# A nanobody against a DUF695 domain-containing protein

Our target was a DUF695 domain-containing protein from Xanthomonadaceae.

Target sequence: MEDQRGWVLARKETEAGLSLLRLKTMEPEFDFGSFPERFNVIWVFQDPTNVGTPSTLDSEAMKRFEDRVCERVESDNQSILCMVFTEPGYREYVFLSRDIDSFLTVLNTITREPDPYPIEIHHETDSAYEFYNSYAQGIRGAP

Starting nanobody, numbered sequentially along the chain: EVQLVESGGGVVQPGGSLRLSCVASRINFKDPRFAWYRQTPGNQRDWLATIGEVQSFQYADSVKGRFTVSRDNAKNTVYLQMNSLRPEDTALYYCRDTHKFYWGQGTLVTVSS

Structure prediction before any mutation:
């Protein structure tokens, strides 16, 4: 019924600097079972402010990275970006992917700029999409 | 039910050292990143340091060179080693799993001149 255009601000905390979770709501018919490979890609800020927020340079580079990755993996329906954490010192992108090698190939291709992107890559097979679902349940229950 | 319990606070003189501990009381210390914060009365919590799995460290400028974060996954524990303490470091100290949006009770550090 609804398409998947709804990014929501799932959490915002300002008492300890800025701590955010943005979450993509999925249509009820979305086939999570086809995307069992979860990647948590963590961008480590290179020049954070004294309170851990990203510099303009990090923000611009992250925007380019996010656009390039999502253009490649979502146009091929290979992966979907479903959550973004922003915390002091880093931003974490959570992708659900069909295939490990395909996703990593995209990342390797994208990191051929003069300097490599400052990312850490974590992978787990999460066939029950438990990571995403643990954050999405509270949102689905709200009007 | 997941809990992070901070300990190791106390009263020290300026220039002294303390090591704070943060113990996960539940089963799953697999989360890749933890952070330390502190708070003084009437102020927001200040971020101090973040630690990832593979020696990925970041520090706020105010504590860089004086504080060191580390972890012992076998003990489900994150540490904050605080050296060259100053009266301005007096605060309630918290640790946090970066995927969780709750705060524990904290551990109090008092640096008395």
């Amino acid at each position: 019924m609804e398409d998947q255009r709804g990014w929501v601000l799932a959490r915002k905390e300002t008492e300890a600097g800025l701590s955010l979770l943005r979450l993509k709501t999925m249509e009820p018919e979305f086939d999570f079972g086809s995307f069992p490979e979860r990647f948590n890609v963590i961008w480590v800020f290179q020049d954070p402010t004294n309170v851990g927020t990203p510099s303009t340079l990090d923000s611009e580079a992250m925007k380019r990275f996010e656009d390039r990755v999502c253009e490649r993996v979502e146009s091929d329906n290979q992966s979907i970006l479903c959550m973004v954490f922003t915390e002091p010192g880093y931003r974490e992108y959570v992708f659900l992917s069909r295939d490990i090698d395909s996703f990593l190939t995209v990342l390797n291709t994208i990191t051929r700029e003069p300097d490599p992107y400052p990312i850490e890559i974590h992978h787990e097979t999460d066939s029950a999409y438990e990571f995403y679902n643990s954050y999405a349940q509270g949102i689905r229950g709200a009007p | 039910e997941v809990q992070l319990v901070e300990s190791g606070g106390g009263v020290v003189q300026p220039g002294g050292s303390l090591r704070l501990s943060c113990v996960a009381s539940r089963i799953n210390f697999k989360d890749p990143r933890f952070a330390w914060y502190r708070q003084t009365p009437g102020n927001q919590r200040d971020w101090l340091a973040t630690i990832g799995e593979v020696q990925s460290f970041q520090y706020a400028d105010s504590v860089k060179g004086r504080f060191t974060v580390s972890r012992d996954n076998a003990k489900n524990t994150v540490y904050l080693q605080m050296n060259s303490l100053r009266p301005e470091d007096t605060a309630l100290y918290y640790c946090r799993d970066t995927h969780k949006f709750y705060w524990g009770q904290g551990t109090l550090v008092t640096v008395s001149s």

Every structure and binding change here was predicted by computation, not measured.

## Round 1: Thr50→Tyr and Gln58→Asp

We began with Thr50→Tyr and Gln58→Asp in the binder's CDR2, and predicted affinity fell sharply. Thr50 had rested against the target's Tyr90, while Gln58 hydrogen-bonded to the target backbone at Phe45 and Gly89. The variant could not be placed reliably. A bulky ring might have crowded Tyr90, or aspartate might have missed the amide's bonds, but we could not separate the two.

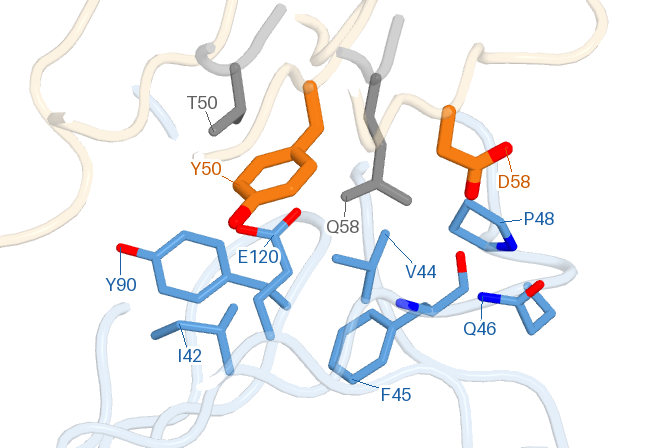
Thr50→Tyr and Gln58→Asp near the target's Phe45 and Tyr90, with old side chains gray, new ones orange and target residues blue. Each close-up shows one of several predicted models, with close polar atoms joined by dashes; some don't hold up in repeat predictions, and the text doesn't count them.

## Round 2: Thr98→Lys

Thr98→Lys, in CDR3, ranked far below the starting design. Threonine had both leaned on the target's Tyr90 and hydrogen-bonded to it. Lysine gave no trustworthy pose, perhaps because a long, charged chain could not fill in for a compact hydroxyl-bearing one.

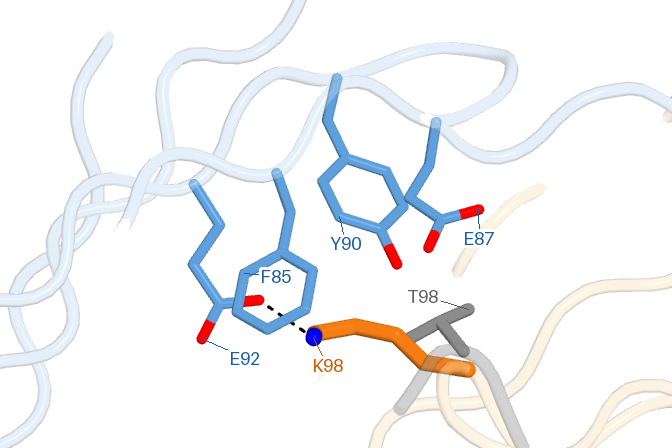
Thr98→Lys beside the target's Glu87, Tyr90 and Glu92.

## Round 3: Thr50→Pro

Back in CDR2, Thr50→Pro brought a large predicted loss. No dependable pose emerged to replace threonine's contact with the target's Tyr90. Proline lacks a backbone NH and may have distorted the binder's strand. We kept the starting design.

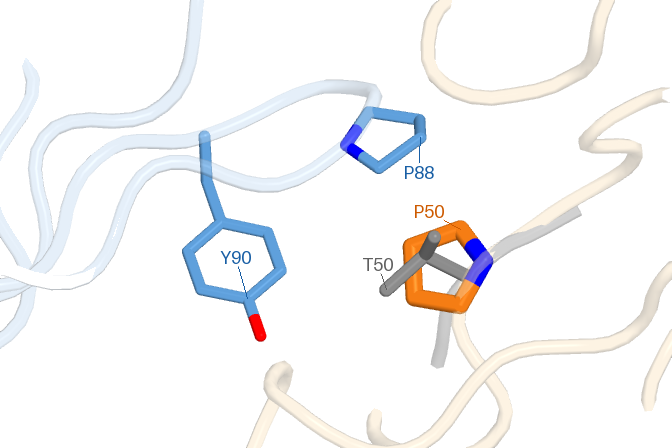
Thr50→Pro near the target's Pro88 and Tyr90, with the variant laid onto the earlier pose.

## Round 4: Gln55→Gly and His99→Arg

With Gln55→Gly in CDR2 and His99→Arg in CDR3, predicted affinity increased, and this became the best design so far. Position 55 had no lasting target contact in either form. Histidine had hydrogen-bonded to the target's Glu92, whereas arginine formed salt bridges with both Glu87 and Glu92. The binder shifted, and its Arg33 traded the target's Glu120 for Glu92. A positive charge plausibly suited this acidic patch, although the glycine may have contributed too.

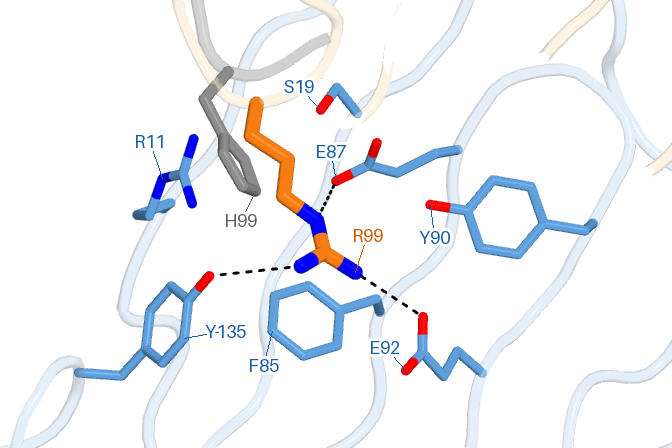
His99→Arg among the target's Glu87, Glu92 and Tyr135, with the old binder laid onto the new pose.

## Round 5: Arg33→Lys and Arg96→Ser

Arg33→Lys in CDR1 and Arg96→Ser in CDR3 together ranked much lower. Arg33 had engaged the target's Tyr90 and Glu92, and Arg96 had paired with its Glu13. The variant's placement was uncertain. Lysine kept the charge without arginine's flat, hydrogen-bonding tip, and serine gave up both charge and reach, so either could have mattered.

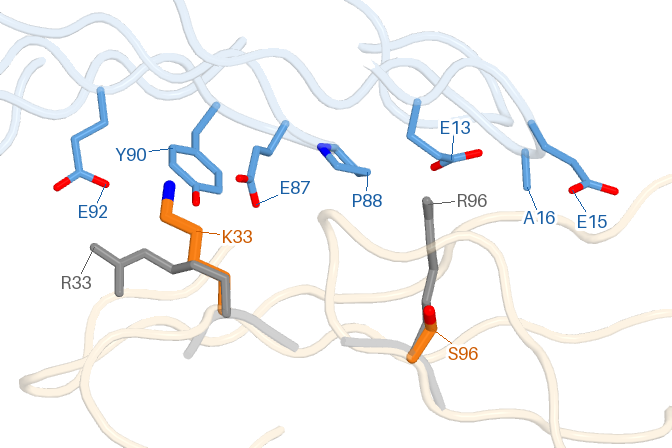
Arg33→Lys and Arg96→Ser near the target's Glu13, Tyr90 and Glu92, with the variant laid onto the earlier pose.

## Round 6: Gly52→Leu

Gly52→Leu, in the binder's CDR2, produced a large predicted gain and was carried forward. Glycine had made no consistent contact, but leucine settled against the target's Ile42, Val44 and Tyr90, probably covering a hydrophobic patch that had been underused. The pose moved again, bringing the binder's Phe29 onto the target's Phe131.

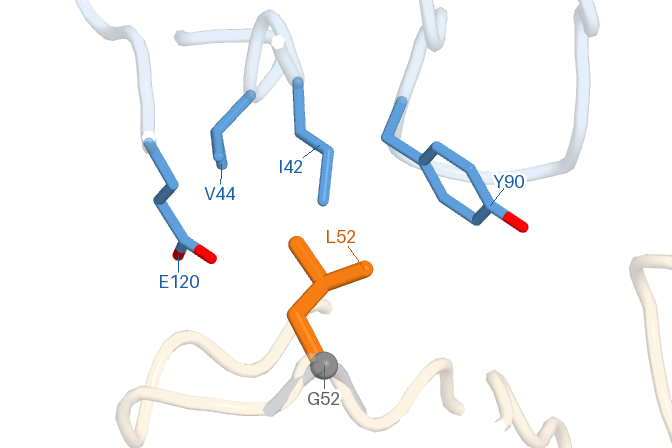
Gly52→Leu against the target's Ile42, Val44 and Tyr90, with the old binder laid onto the new pose.

## Round 7: Phe29→Trp and Gln58→Tyr

Predicted affinity decreased with Phe29→Trp in CDR1 and Gln58→Tyr in CDR2. Phenylalanine had lain along the target's helix at Glu130, Phe131 and Ser134; tryptophan found no stable contact. Tyr58 reached the target's Val44, Tyr90 and Glu120 but surrendered the backbone bond to Phe45. In the shifted pose, the new contacts apparently did not repay the old ones.

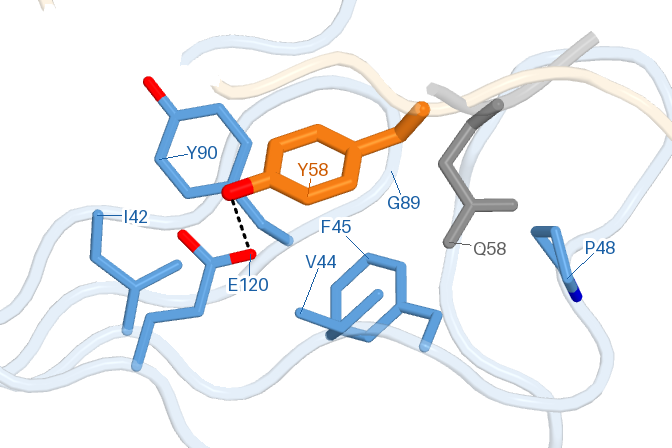
Gln58→Tyr near the target's Val44, Phe45, Tyr90 and Glu120.

## Round 8: Ser56→Ala

Ser56→Ala, in CDR2, ranked lower. Serine had hydrogen-bonded to the target's Glu120, which alanine only grazed. Since the two differ by just a hydroxyl, that bond was the likely explanation.

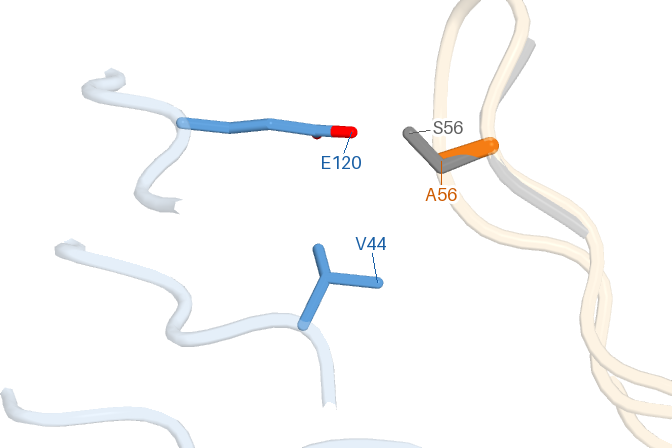
Ser56→Ala beside the target's Val44 and Glu120.

## Round 9: Phe101→Ser

For Phe101→Ser, in CDR3, predicted affinity was higher, giving a new best design so far. The ring had sat against the target's Arg11, Glu13 and Ser19, all charged or polar. Serine kept the Arg11 contact and hydrogen-bonded to Glu13, while the binder's Tyr37 and Gln58 picked up bonds to the target backbone. A small polar group seemed a better match for these surroundings.

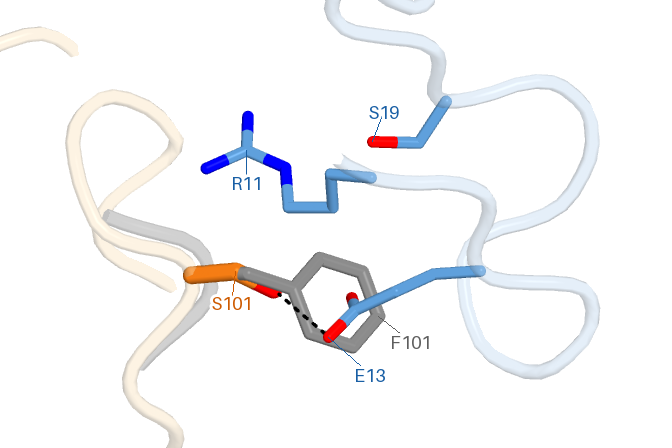
Phe101→Ser beside the target's Arg11, Glu13 and Ser19.

## Round 10: Lys30→Arg

Lys30→Arg, in CDR1, left predicted affinity essentially unchanged, and we did not keep it. Lysine had only brushed the target's Glu124, whereas arginine formed a salt bridge with it. Ion pairs at the edge of an interface compete with water, which may be why this one added nothing evident.

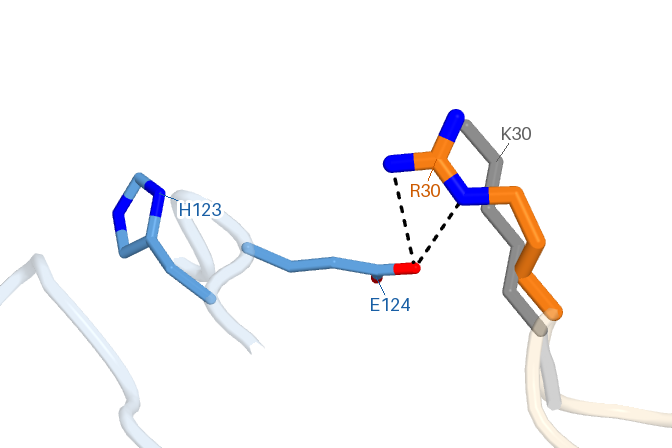
Lys30→Arg near the target's His123 and Glu124.

## Round 11: Thr98→Ile

Thr98→Ile came with a predicted loss. Isoleucine touched the target's Glu87 and Pro88, but threonine's hydrogen bond to Tyr90 disappeared, as did its backbone bond to Arg11. The binder's Phe29 also lost contact with the target's Phe131 and Ser134. Taken with the lysine result, this suggested a need for both small size and a hydroxyl.

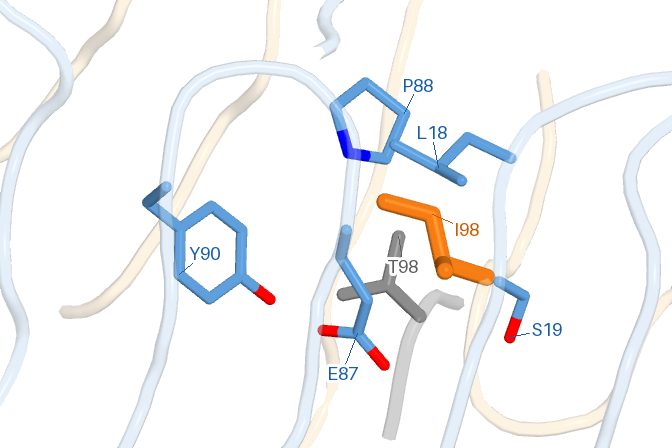
Thr98→Ile near the target's Glu87, Pro88 and Tyr90.

## Round 12: Lys30→Asn

Lys30→Asn ranked about level with the best design so far, so lysine stayed. Like lysine, asparagine scarcely reached the target's Glu124. Removing the charge mattered as little as gaining a salt bridge had, suggesting a tolerant position.

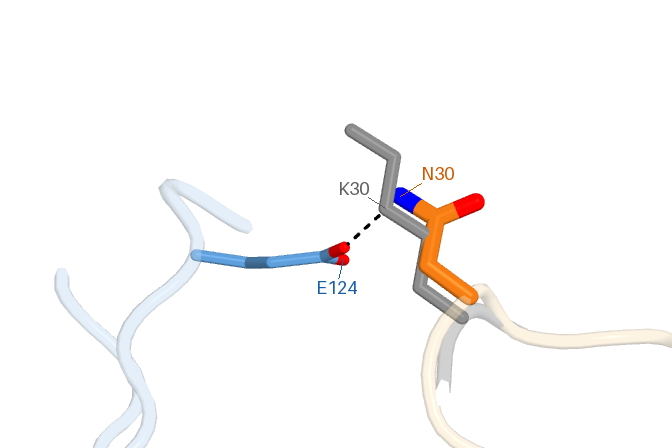
Lys30→Asn beside the target's Glu124.

## Round 13: Leu52→Met and Gln58→Asn

Predicted affinity was much lower with Leu52→Met and Gln58→Asn in CDR2, and the local contacts did not explain why. Leucine by now rested mainly on the target's Tyr90, while methionine also reached Ile42, Val44 and Glu120. Asparagine preserved the bonds to the target backbone at Phe45 and Gly89. One possible clue lay farther away, where the binder's Phe29 lost the target's Phe131 and Ser134.

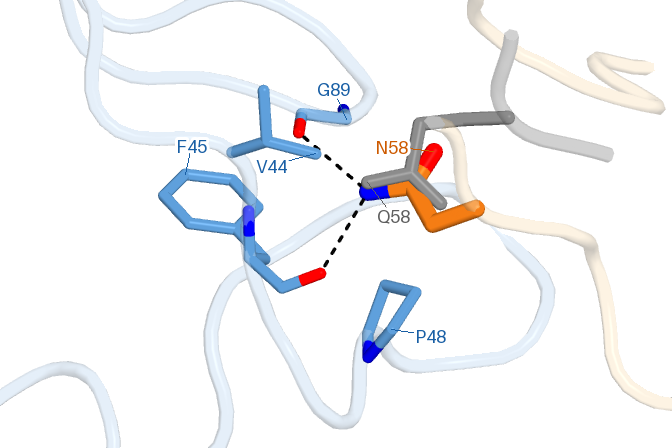
Gln58→Asn near the target's Val44, Phe45, Pro48 and Gly89.

## Round 14: Thr98→Ile and Arg99→Thr

Combining Thr98→Ile and Arg99→Thr in CDR3 led to a large predicted loss. Ile98 again lacked the hydrogen bond to the target's Tyr90. Thr99 stayed in touch with the target's Phe131 and Tyr135 but lost the Glu92 salt bridge, and both positions lost their backbone bonds to Arg11. Isoleucine alone had cost less, so removing the arginine probably deepened the loss.

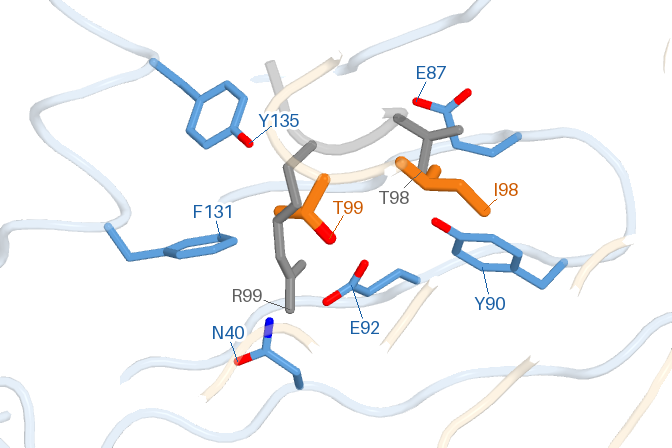
Thr98→Ile and Arg99→Thr near the target's Tyr90, Glu92, Phe131 and Tyr135.

## Round 15: Asp31→Leu and Leu52→Val

Asp31→Leu in CDR1 and Leu52→Val in CDR2 ranked far lower, with no convincing pose. Aspartate had only skimmed the target's His122, while Leu52 had lain against Tyr90. Valine may have been too short, or the new leucine may have unsettled CDR1; the pair could not tell us which.

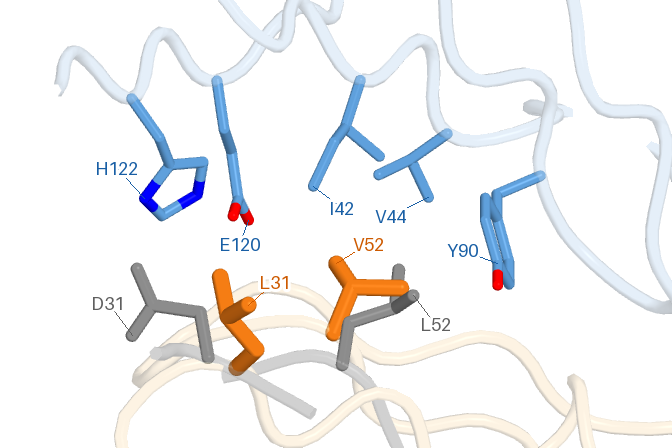
Asp31→Leu and Leu52→Val near the target's Ile42, Val44, Tyr90 and His122.

## Round 16: Arg96→Asn

With Arg96→Asn, in CDR3, predicted affinity decreased steeply. Despite the like charge of the target's nearby Arg11, Arg96 had bridged Glu13 and Glu87 and hydrogen-bonded to Ser19. Asparagine held none of these partners. As with serine earlier, a short neutral side chain seemed unable to replace a long cation.

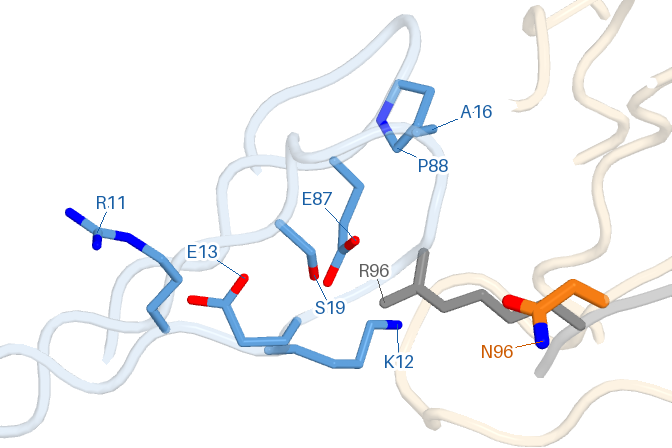
Arg96→Asn among the target's Arg11, Glu13, Ser19 and Glu87.

## What this target wants from a binder

The best design overall came from round 9 and carried Gly52→Leu, Gln55→Gly, His99→Arg and Phe101→Ser. It ranked far above the start, with a confidently predicted interface.

Final sequence: EVQLVESGGGVVQPGGSLRLSCVASRINFKDPRFAWYRQTPGNQRDWLATILEVGSFQYADSVKGRFTVSRDNAKNTVYLQMNSLRPEDTALYYCRDTRKSYWGQGTLVTVSS

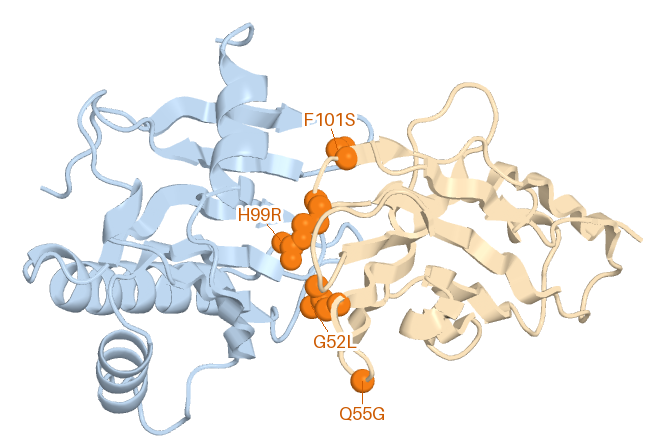
The final complex, with the target pale blue, the binder pale orange and side chains that differ from the start as orange spheres.

The predictions favored long, positive side chains facing the target's glutamates: the binder's Arg96 toward Glu13 and Glu87, and its Arg99 and Arg33 toward Glu92. They also favored covering the target's Tyr90, with the binder's Leu52 and a compact Thr50. Small hydroxyl-bearing residues suited binder positions 56, 98 and 101, bonding to the target's Glu120, Tyr90 and Glu13, respectively. The binder's Phe29 on the target helix and Gln58 on the target backbone looked worth keeping, although they were only changed alongside other residues.

The predictions argued against a short neutral residue at binder position 96, proline at 50, alanine at 56, lysine or isoleucine at 98, and phenylalanine at 101. Position 30 tolerated both alternatives tried. Extra contacts alone were no promise of a predicted gain, which seemed to depend on matching the local chemistry while the rest of the interface held together.